Scientist: The target is a flavodoxin domain-containing protein from Eubacteriales.

Target sequence: MEKAIVIYKSRYGFTKKYAQWIAQELGAELMEAGRIKPSDLRNYDVIIYGGGLYAGGVNGVSLITKSFQSIANKSLYLFTVGAADVSDEKNINSIRSSLSKVLTPEMESKINIFHFRGGIDYPRLNFIHRIMMSMMVKTIRKKSESELSTEEKDMLATYGQVVDFTDKSAIGDMIDAIKART

Starting minibinder: MSELLKLLLKLDDNDAEEVEKFVKFFAKNKDYFFDFIKDNEDNPEVMKKFAKIVAKSGNPELMRYVVFFFFIE

Predicted complex (target, then binder):
């Protein structure tokens, strides 16, 4: 087996869960993004980066994009983790559109990209994010049920809870792709 | 960017016409506002003002972006 590392940046732990599952399946090293230097990336043949979706981008992905020229010849994998349902093509299109703003076409062609569903940890939201969510829930609750989108219905059903949509089986295609190349 | 911050903080969120204009601008320029909010996420005055505008707008696409793509992993 070529030397592999899984690097992750996780706000609420959902990205970390996928990173742990992937590293276990591959027998790869597992490292939080803040603990690895860009120069250390040259020590690996397979580099897998996972980040939570954040503000139209992927948390900590600059580690990969700023290092790209030095690692472009390696086997590169990126996975995103977000609360949106990844079986909905509209959500995938939104995620990919956001990635195109931080990834060059060369990066998109050389990095193998996967999308996983994470979750929502309402109790661990910071104070300001909790205020935002409570105000949105108040507005949504004023609507009749026929006016609610699928996303609004999901938000009402899960508000205030720890909602874990992670699915270990979702990594299967990524694992197969990595093993087929090594 | 300080100009957009000043405009947001001066916006009268009790004026429905101002709220609607801001929401339409934001909906057409989501990527610009992702960067703006990311730069200001630790500023409670900015974030409270933004949340109030989003909540008063009733715009489901804007709510979807904020809930599922902006703050939640």
């Amino acid at each position: 087996m070529e030397k592999a590392i899984v690097i992750y940046k996780s706000r609420y732990g959902f990205t970390k869960k996928y990173a742990q599952w992937i590293a276990q399946e591959l027998g790869a090293e597992l490292m939080e993004a803040g603990r690895i230097k860009p120069s250390d990336l040259r020590n690996y043949d397979v580099i897998i980066y996972g980040g939570g979706l954040y503000a139209g981008g992927v948390n900590g992905v600059s580690l990969i994009t700023k290092s790209f020229q030095s690692i472009a010849n390696k086997s590169l994998y990126l996975f995103t983790v977000g609360a949106a349902d990844v079986s909905d093509e509209k959500n995938i299109n939104s995620i990919r559109s956001s990635l195109s703003k931080v990834l060059t076409p060369e990066m998109e062609s050389k990095i193998n990209i996967f999308h996983f569903r994470g979750g929502i940890d309402y109790p661990r939201l910071n104070f300001i994010h909790r205020i935002m969510m409570s105000m949105m829930v108040k507005t949504i609750r004023k609507k009749s049920e026929s006016e609610l989108s699928t996303e609004e219905k999901d938000m009402l059903a899960t508000y205030g809870q720890v909602v874990d949509f992670t699915d270990k089986s979702a990594i299967g295609d990524m694992i197969d792709a990595i093993k087929a190349r090594t | 960017m300080s100009e957009l911050l000043k405009l947001l903080l001066k916006l009268d969120d009790n004026d429905a016409e101002e709220v609607e204009k801001f929401v339409k601008f934001f909906a057409k320029n989501k990527d610009y506002f992702f960067d703006f909010i990311k730069d200001n996420e630790d500023n409670p005055e900015v974030m409270k003002k933004f949340a109030k505008i989003v909540a008063k707008s009733g715009n489901p696409e804007l709510m979807r972006y904020v809930v599922f793509f902006f703050f939640i992993e």

All structures and binding effects here are computed with a model, not measured.

The first design combines binder edits F34->K in helix 3, K52->M in helix 4 and E73->H at the C-terminus. What happens?

Colleague: Predicted affinity falls. Neither version settles into a reliable pose, so contacts cannot explain why. The starting sequence remains the template, the design on which further edits are made.

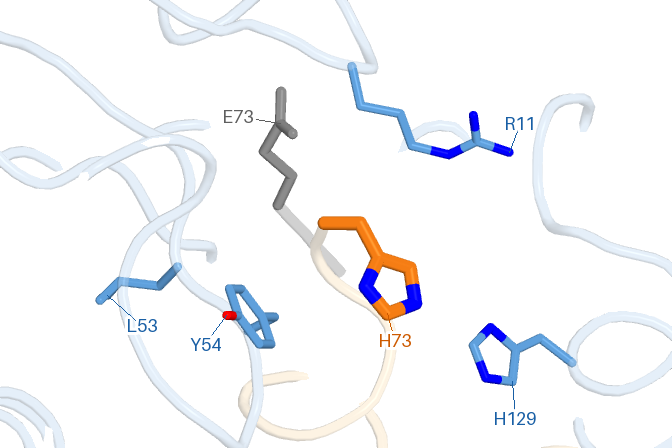
E73->H near target R11, L53, Y54 and H129, with the old binder overlaid on the new pose; close-ups show old side chains gray, new ones orange and target residues blue. In every panel, a dashed line is a polar contact in that particular model; the text follows the consensus of the predictions, so the two can differ.

Scientist: What about F34->L, V54->A in helix 4 and I72->M in the tail?

Colleague: Predicted affinity is about the same. All three positions stay hydrophobic, the binder's placement stays uncertain, and the template is unchanged.

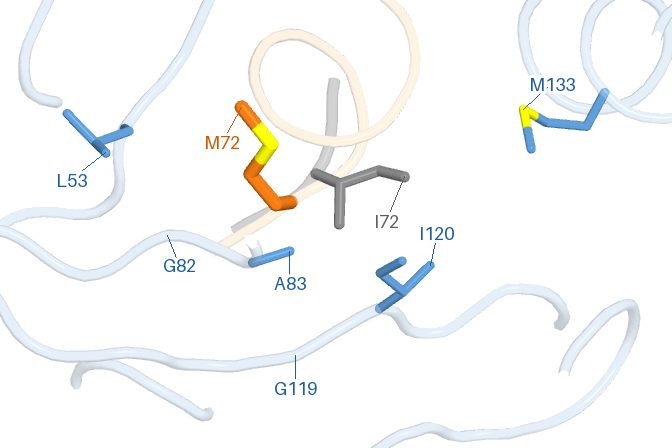
I72->M near target L53, A83, I120 and M133.

Scientist: And A51->F in helix 4, V67->S in helix 5 and F70->K in the tail?

Colleague: The modelled interaction gets weaker, so none is kept. Two hydrophobic side chains turn polar and a small one turns bulky, but without a trustworthy pose the cause is unclear.

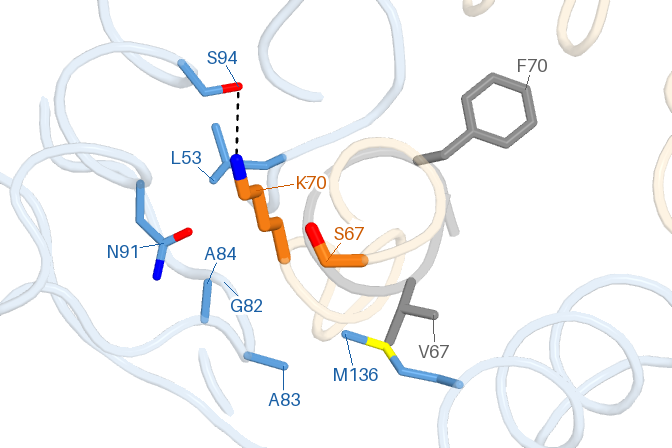
F70->K and V67->S near target L53, A83, N91 and M136, with the old binder overlaid on the new pose.

Scientist: What does E73->D do alone?

Colleague: Predicted affinity rises, and this becomes the template. A defined pose now appears. Binder D73 hydrogen-bonds to target S10 and T15 and to the backbone from Y12 through T15, while its own backbone pairs with that of R11. Backbone NH groups at the start of a helix suit a negative charge, and aspartate, one carbon shorter than glutamate, may sit there with less freedom to move.

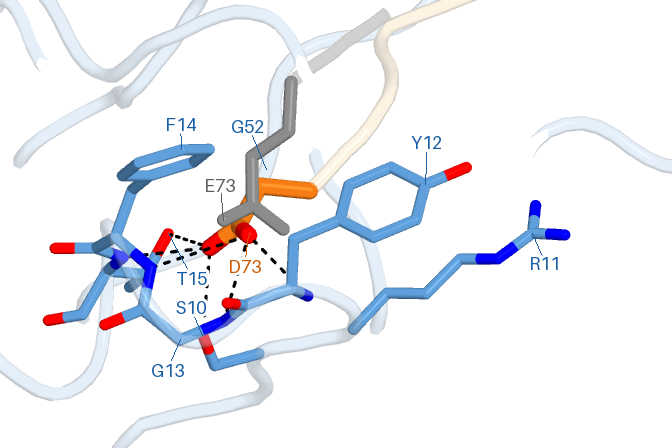
E73->D beside target residues S10 through T15.

Scientist: With D73 in place, how do K52->R, V67->I and F70->I fare?

Colleague: The modelled interaction gets much stronger, and all three enter the template. The pose shifts. Binder R52 lies against target M135, as the lysine did. I67 trades target A83 for M133, M136 and M155, flexible sulfur-containing side chains that suit a hydrophobic partner. I70 keeps target H129 and M132 but gives up M133.

Binder helix 3 also gains contacts: F34 with target S94, I37 with A55, and D35 in a salt bridge with K101. Some others disappear, including binder E41's hydrogen bond to target H129. The overall fit may be better, but no single edit can take the credit.

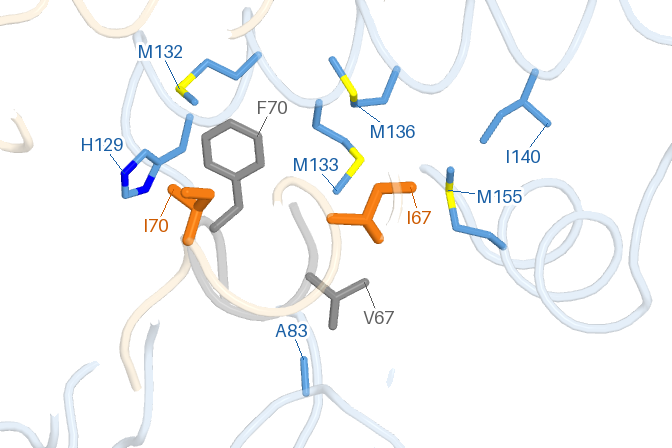
F70->I and V67->I near target H129, M132, M133, M136 and M155.

Scientist: Next come F34->Y, K48->F in helix 4 and R64->H in helix 5.

Colleague: The predicted effect is strongly negative. Binder Y34 keeps target A55 but moves from S94 and S97 to G56 and K101. F48 adds hydrophobic contacts. H64 still touches target E151, but loses arginine's salt bridge to it and the hydrogen bond to N91. Histidine is shorter and mostly uncharged, which could account for part of the loss.

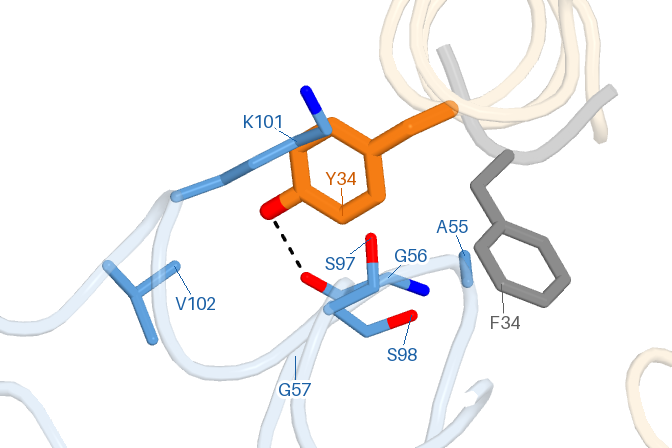
F34->Y near target A55, G56, S97 and K101.

Scientist: What if F34->Y comes with the loop edits E41->Q and F71->L?

Colleague: Predicted affinity falls sharply, and the pose becomes unreliable. In the template, binder E41 hydrogen-bonds to target Y54, and F71 rests against L125, H129 and M133. Removing the charge or the ring could weaken these contacts, though neither effect is separated from the tyrosine's.

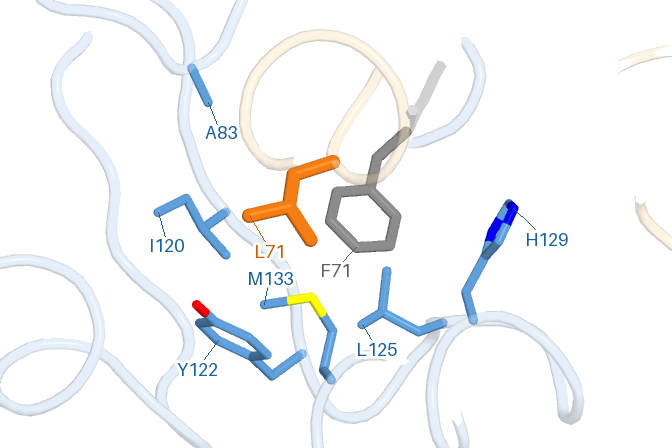
F71->L near target L125, H129 and M133.

Scientist: And K48->F by itself?

Colleague: The modelled interaction gets weaker. The ring keeps lysine's contacts with target I128 and I131 and adds F127 and M135. However, the pose shifts, and binder F34 leaves target A55 and S94. Extra local packing seems to come at the expense of the fit elsewhere. The drop is smaller than when F34->Y and R64->H accompany it, suggesting that pair carries its own cost.

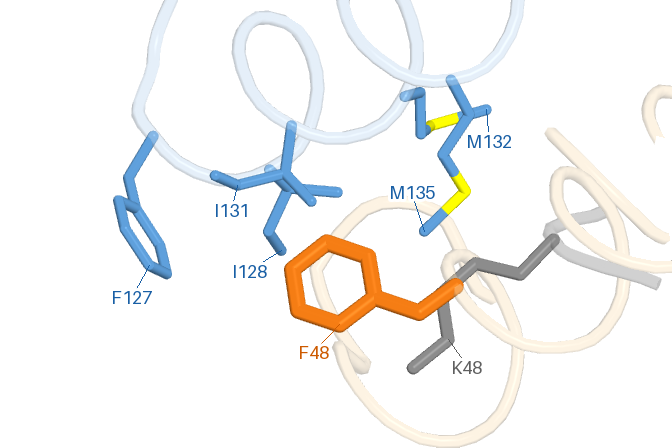
K48->F near target F127, I128, I131 and M135.

Scientist: How about F34->Y with A55->L in helix 4 and P60->D in helix 5?

Colleague: Predicted affinity drops a long way, leaving no dependable pose. In the template, binder A55 sits against target M135 and its backbone hydrogen-bonds to T139, so leucine may crowd a close approach. Binder P60 has no consistent target contact. Every design containing Y34 does badly, but always alongside other edits.

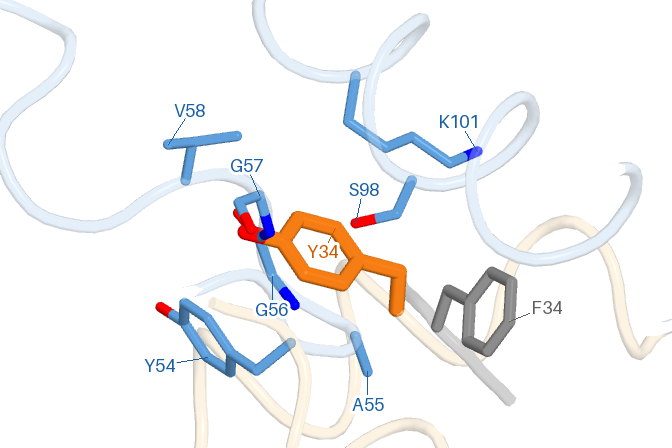
F34->Y near target Y54, A55, G56 and K101, with the variant overlaid on the template's pose.

Scientist: Suppose A55->L is combined with A51->V and R64->H.

Colleague: The modelled interaction is much weaker. Binder V51 adds target M135 to its M132 contact. L55 touches M135, M136 and T139 but loses the backbone hydrogen bond. H64 hydrogen-bonds to target E151, without the salt bridge or the link to N91. The pose shifts and binder D35 loses target K101, so the larger side chains may be pushing helix 4 out of place.

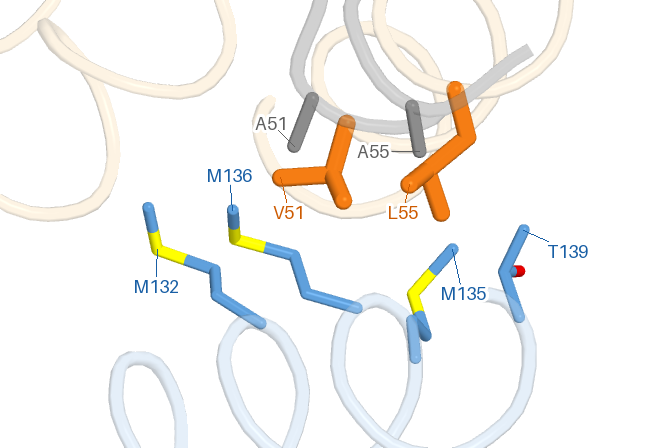
A55->L and A51->V near target M132, M135, M136 and T139.

Scientist: What about Y65->T in helix 5, with I70->H and F71->H?

Colleague: The predicted effect is large and negative, and the binder has no clear placement. Binder Y65 only grazes target S94 in the template, whereas I70 and F71 together cover L125, H129, M132 and M133. Polar histidines plausibly suit that mostly hydrophobic surface poorly.

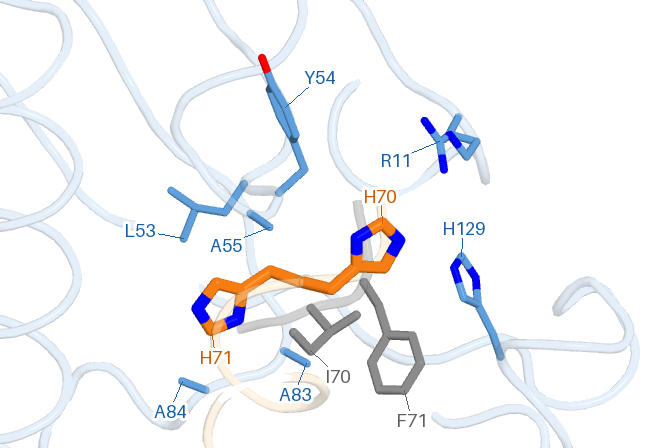
F71->H and I70->H near target L53, Y54, A83 and H129.

Scientist: Now M63->F and Y65->W in helix 5, together with D73->E?

Colleague: Predicted affinity falls steeply. Binder F63 keeps target M136 and I140, loses T139 and reaches E151, E152 and M155. W65 finds no lasting partner. E73 preserves the hydrogen bonds to the target's S10 to T15 segment, but the pose shifts and binder helix 3 loses contacts with target S94 and K101. Glutamate's longer reach might displace the binder, though the new rings could too.

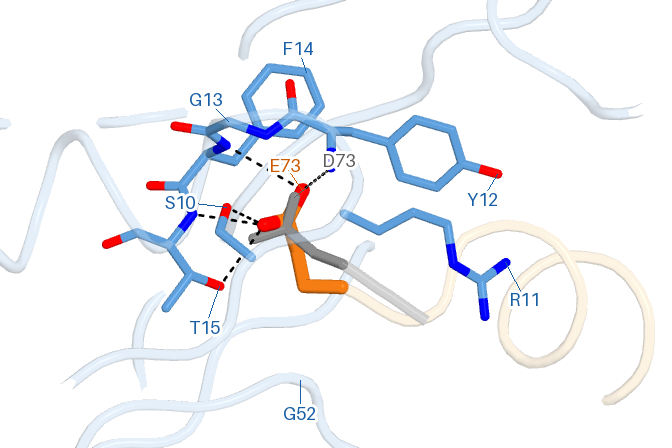
D73->E beside target residues S10 through T15.

Scientist: What does I72->S do on its own?

Colleague: It makes the modelled interaction far weaker. Binder I72 packs against target Y54 and N59, while serine replaces that packing with a hydrogen bond to the backbone of L53. That bond apparently cannot make up for the lost hydrophobic bulk next to D73.

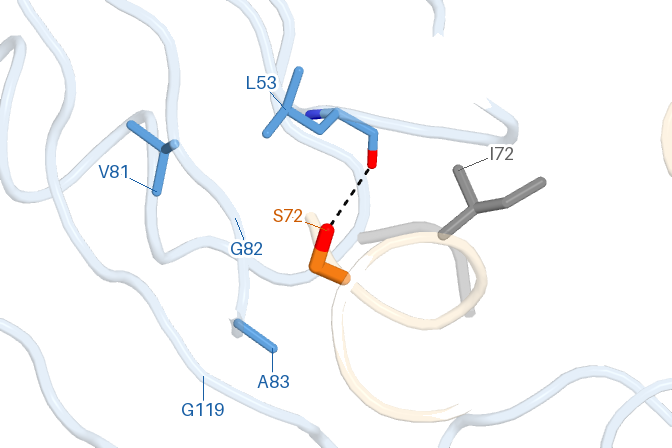
I72->S near target L53, V81, G82 and A83, with the old binder overlaid on the new pose.

Scientist: And F34->R, E41->H and R52->K?

Colleague: Predicted affinity is much lower. Binder R34 gives up the ring's packing and only brushes target G56. H41 loses the hydrogen bond to target Y54 and scarcely reaches I128. K52 still meets target M135. The pose shifts, and the lost contacts point more toward positions 34 and 41 than 52, although none is isolated.

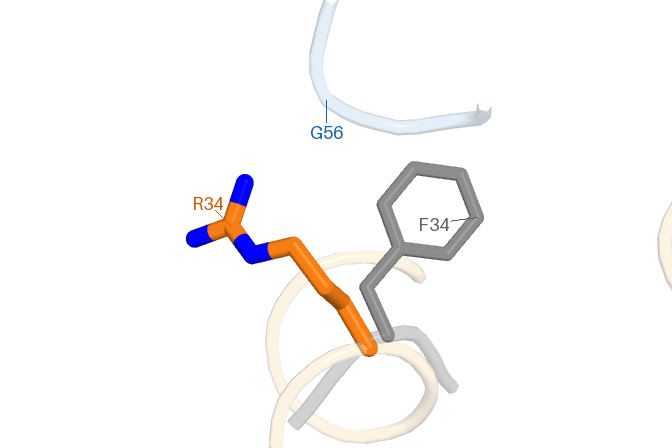
F34->R near target G56, with the old binder overlaid on the new pose.

Scientist: How does I70->L compare with the template?

Colleague: The predicted effect is strongly negative, although the two residues are isomers. Binder L70 keeps target H129, swaps M132 for M133 and gains a backbone hydrogen bond to Y12. Farther away, binder K30 and F34 lose target S94, and K38 loses G56. Isoleucine branches closer to the backbone, which may hold the tail in a shape that lets helix 3 seat well.

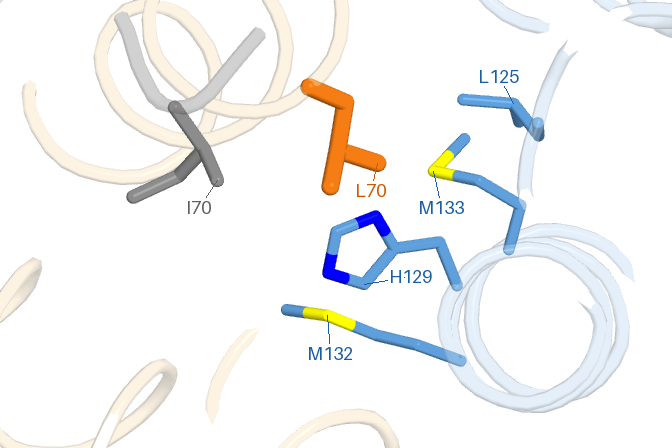
I70->L near target L125, H129, M132 and M133.

Scientist: What about F33->D in helix 3, with R64->K and F69->L in helix 5?

Colleague: The modelled interaction weakens greatly, and the pose shifts. Binder F69 nestles among target L53, A84, S94 and I95, with its backbone hydrogen-bonded to that of A55. Leucine loses all this and only skims target R11. K64 keeps the salt bridge to target E151 but not the bond to N91, and D33 loses a marginal contact with target A55. Losing the F69 ring looks the likeliest cause, but that is an inference.

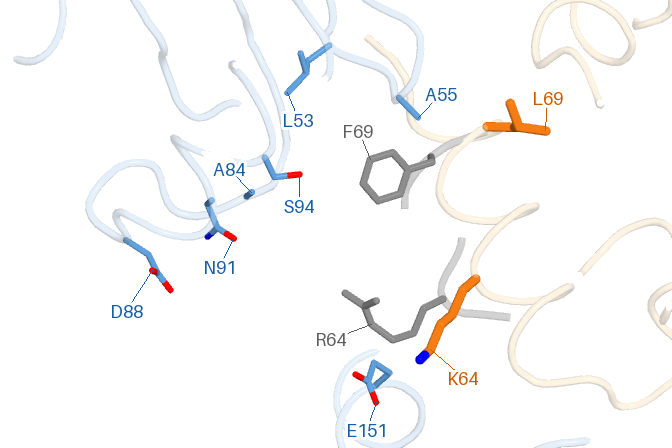
F69->L and R64->K near target L53, A84, N91, S94 and E151.

Scientist: And F34->M, G58->S in the loop before helix 5, and I67->V?

Colleague: Predicted affinity falls heavily, with no reliable pose. The edits remove the ring that meets target A55, S94 and S97, restrict a flexible glycine near target T139, and shorten the side chain facing target M133, M136 and M155. Any of these could contribute.

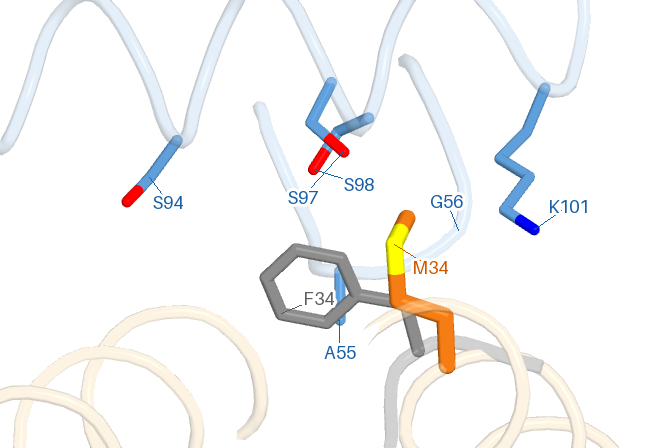
F34->M near target A55, G56, S94 and S97.

Scientist: What happens with just P44->A, at the start of helix 4?

Colleague: The modelled interaction gets far weaker. Alanine touches target I128 just as proline does, so the local contact does not explain it. Binder E41 loses its hydrogen bond to target Y54, and K30 and F34 lose S94. Proline's rigidity may help position the preceding loop and helix.

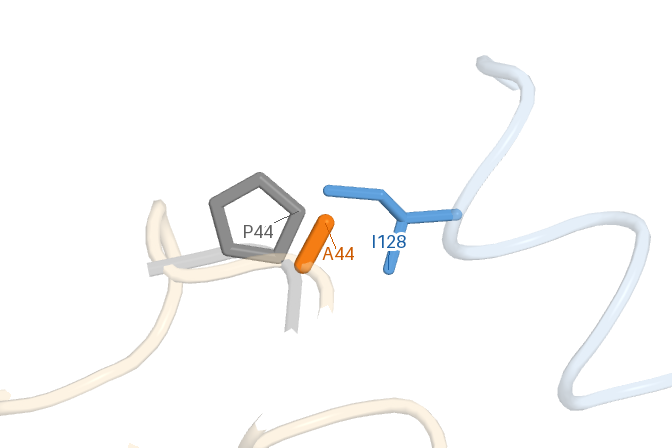
P44->A near target I128.

Scientist: Which design comes out best overall?

Colleague: The template carrying E73->D, K52->R, V67->I and F70->I. Its predicted affinity is far above the start's, and its modelled interface is confident.

Final sequence: MSELLKLLLKLDDNDAEEVEKFVKFFAKNKDYFFDFIKDNEDNPEVMKKFARIVAKSGNPELMRYVIFFIFID

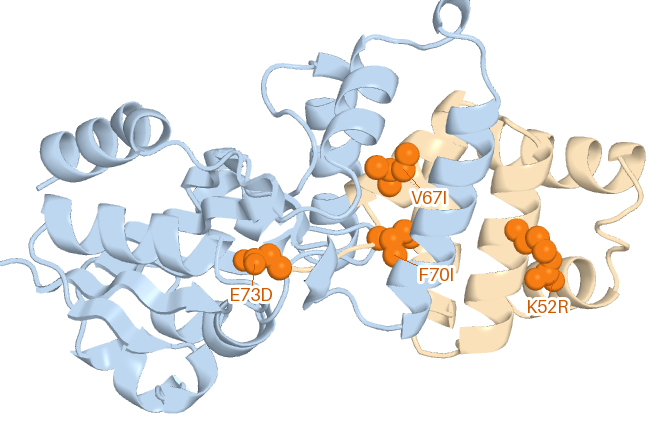
The final complex, with the target pale blue, the binder pale orange and side chains that differ from the start as orange spheres.

Scientist: So what does this target want from a binder?

Colleague: The predictions favor a terminal aspartate, D73, in the target's S10 to T15 segment, preceded by a hydrophobic stretch of specific shapes. Binder I67 meets the target's methionines, F69 sits by L53 and I95, I70 and F71 cover the surface around H129, and I72 lies against Y54. Single edits support D73, I70 and I72 most directly, along with P44 and K48 in helix 4.

With less certainty, they favor phenylalanine at binder position 34, small residues at 51 and 55, and arginine at 64 to reach both target E151 and N91. In the modelled complex, acidic binder residues D31 and D35 pair with target K101, and E41 with Y54.

They disfavor polar residues in the hydrophobic stretch, leucine at 70, removing the proline at 44, and extra bulk on helix 4's contact face. An edit can add local contacts and still lower predicted affinity when the rest of the binder loses its fit.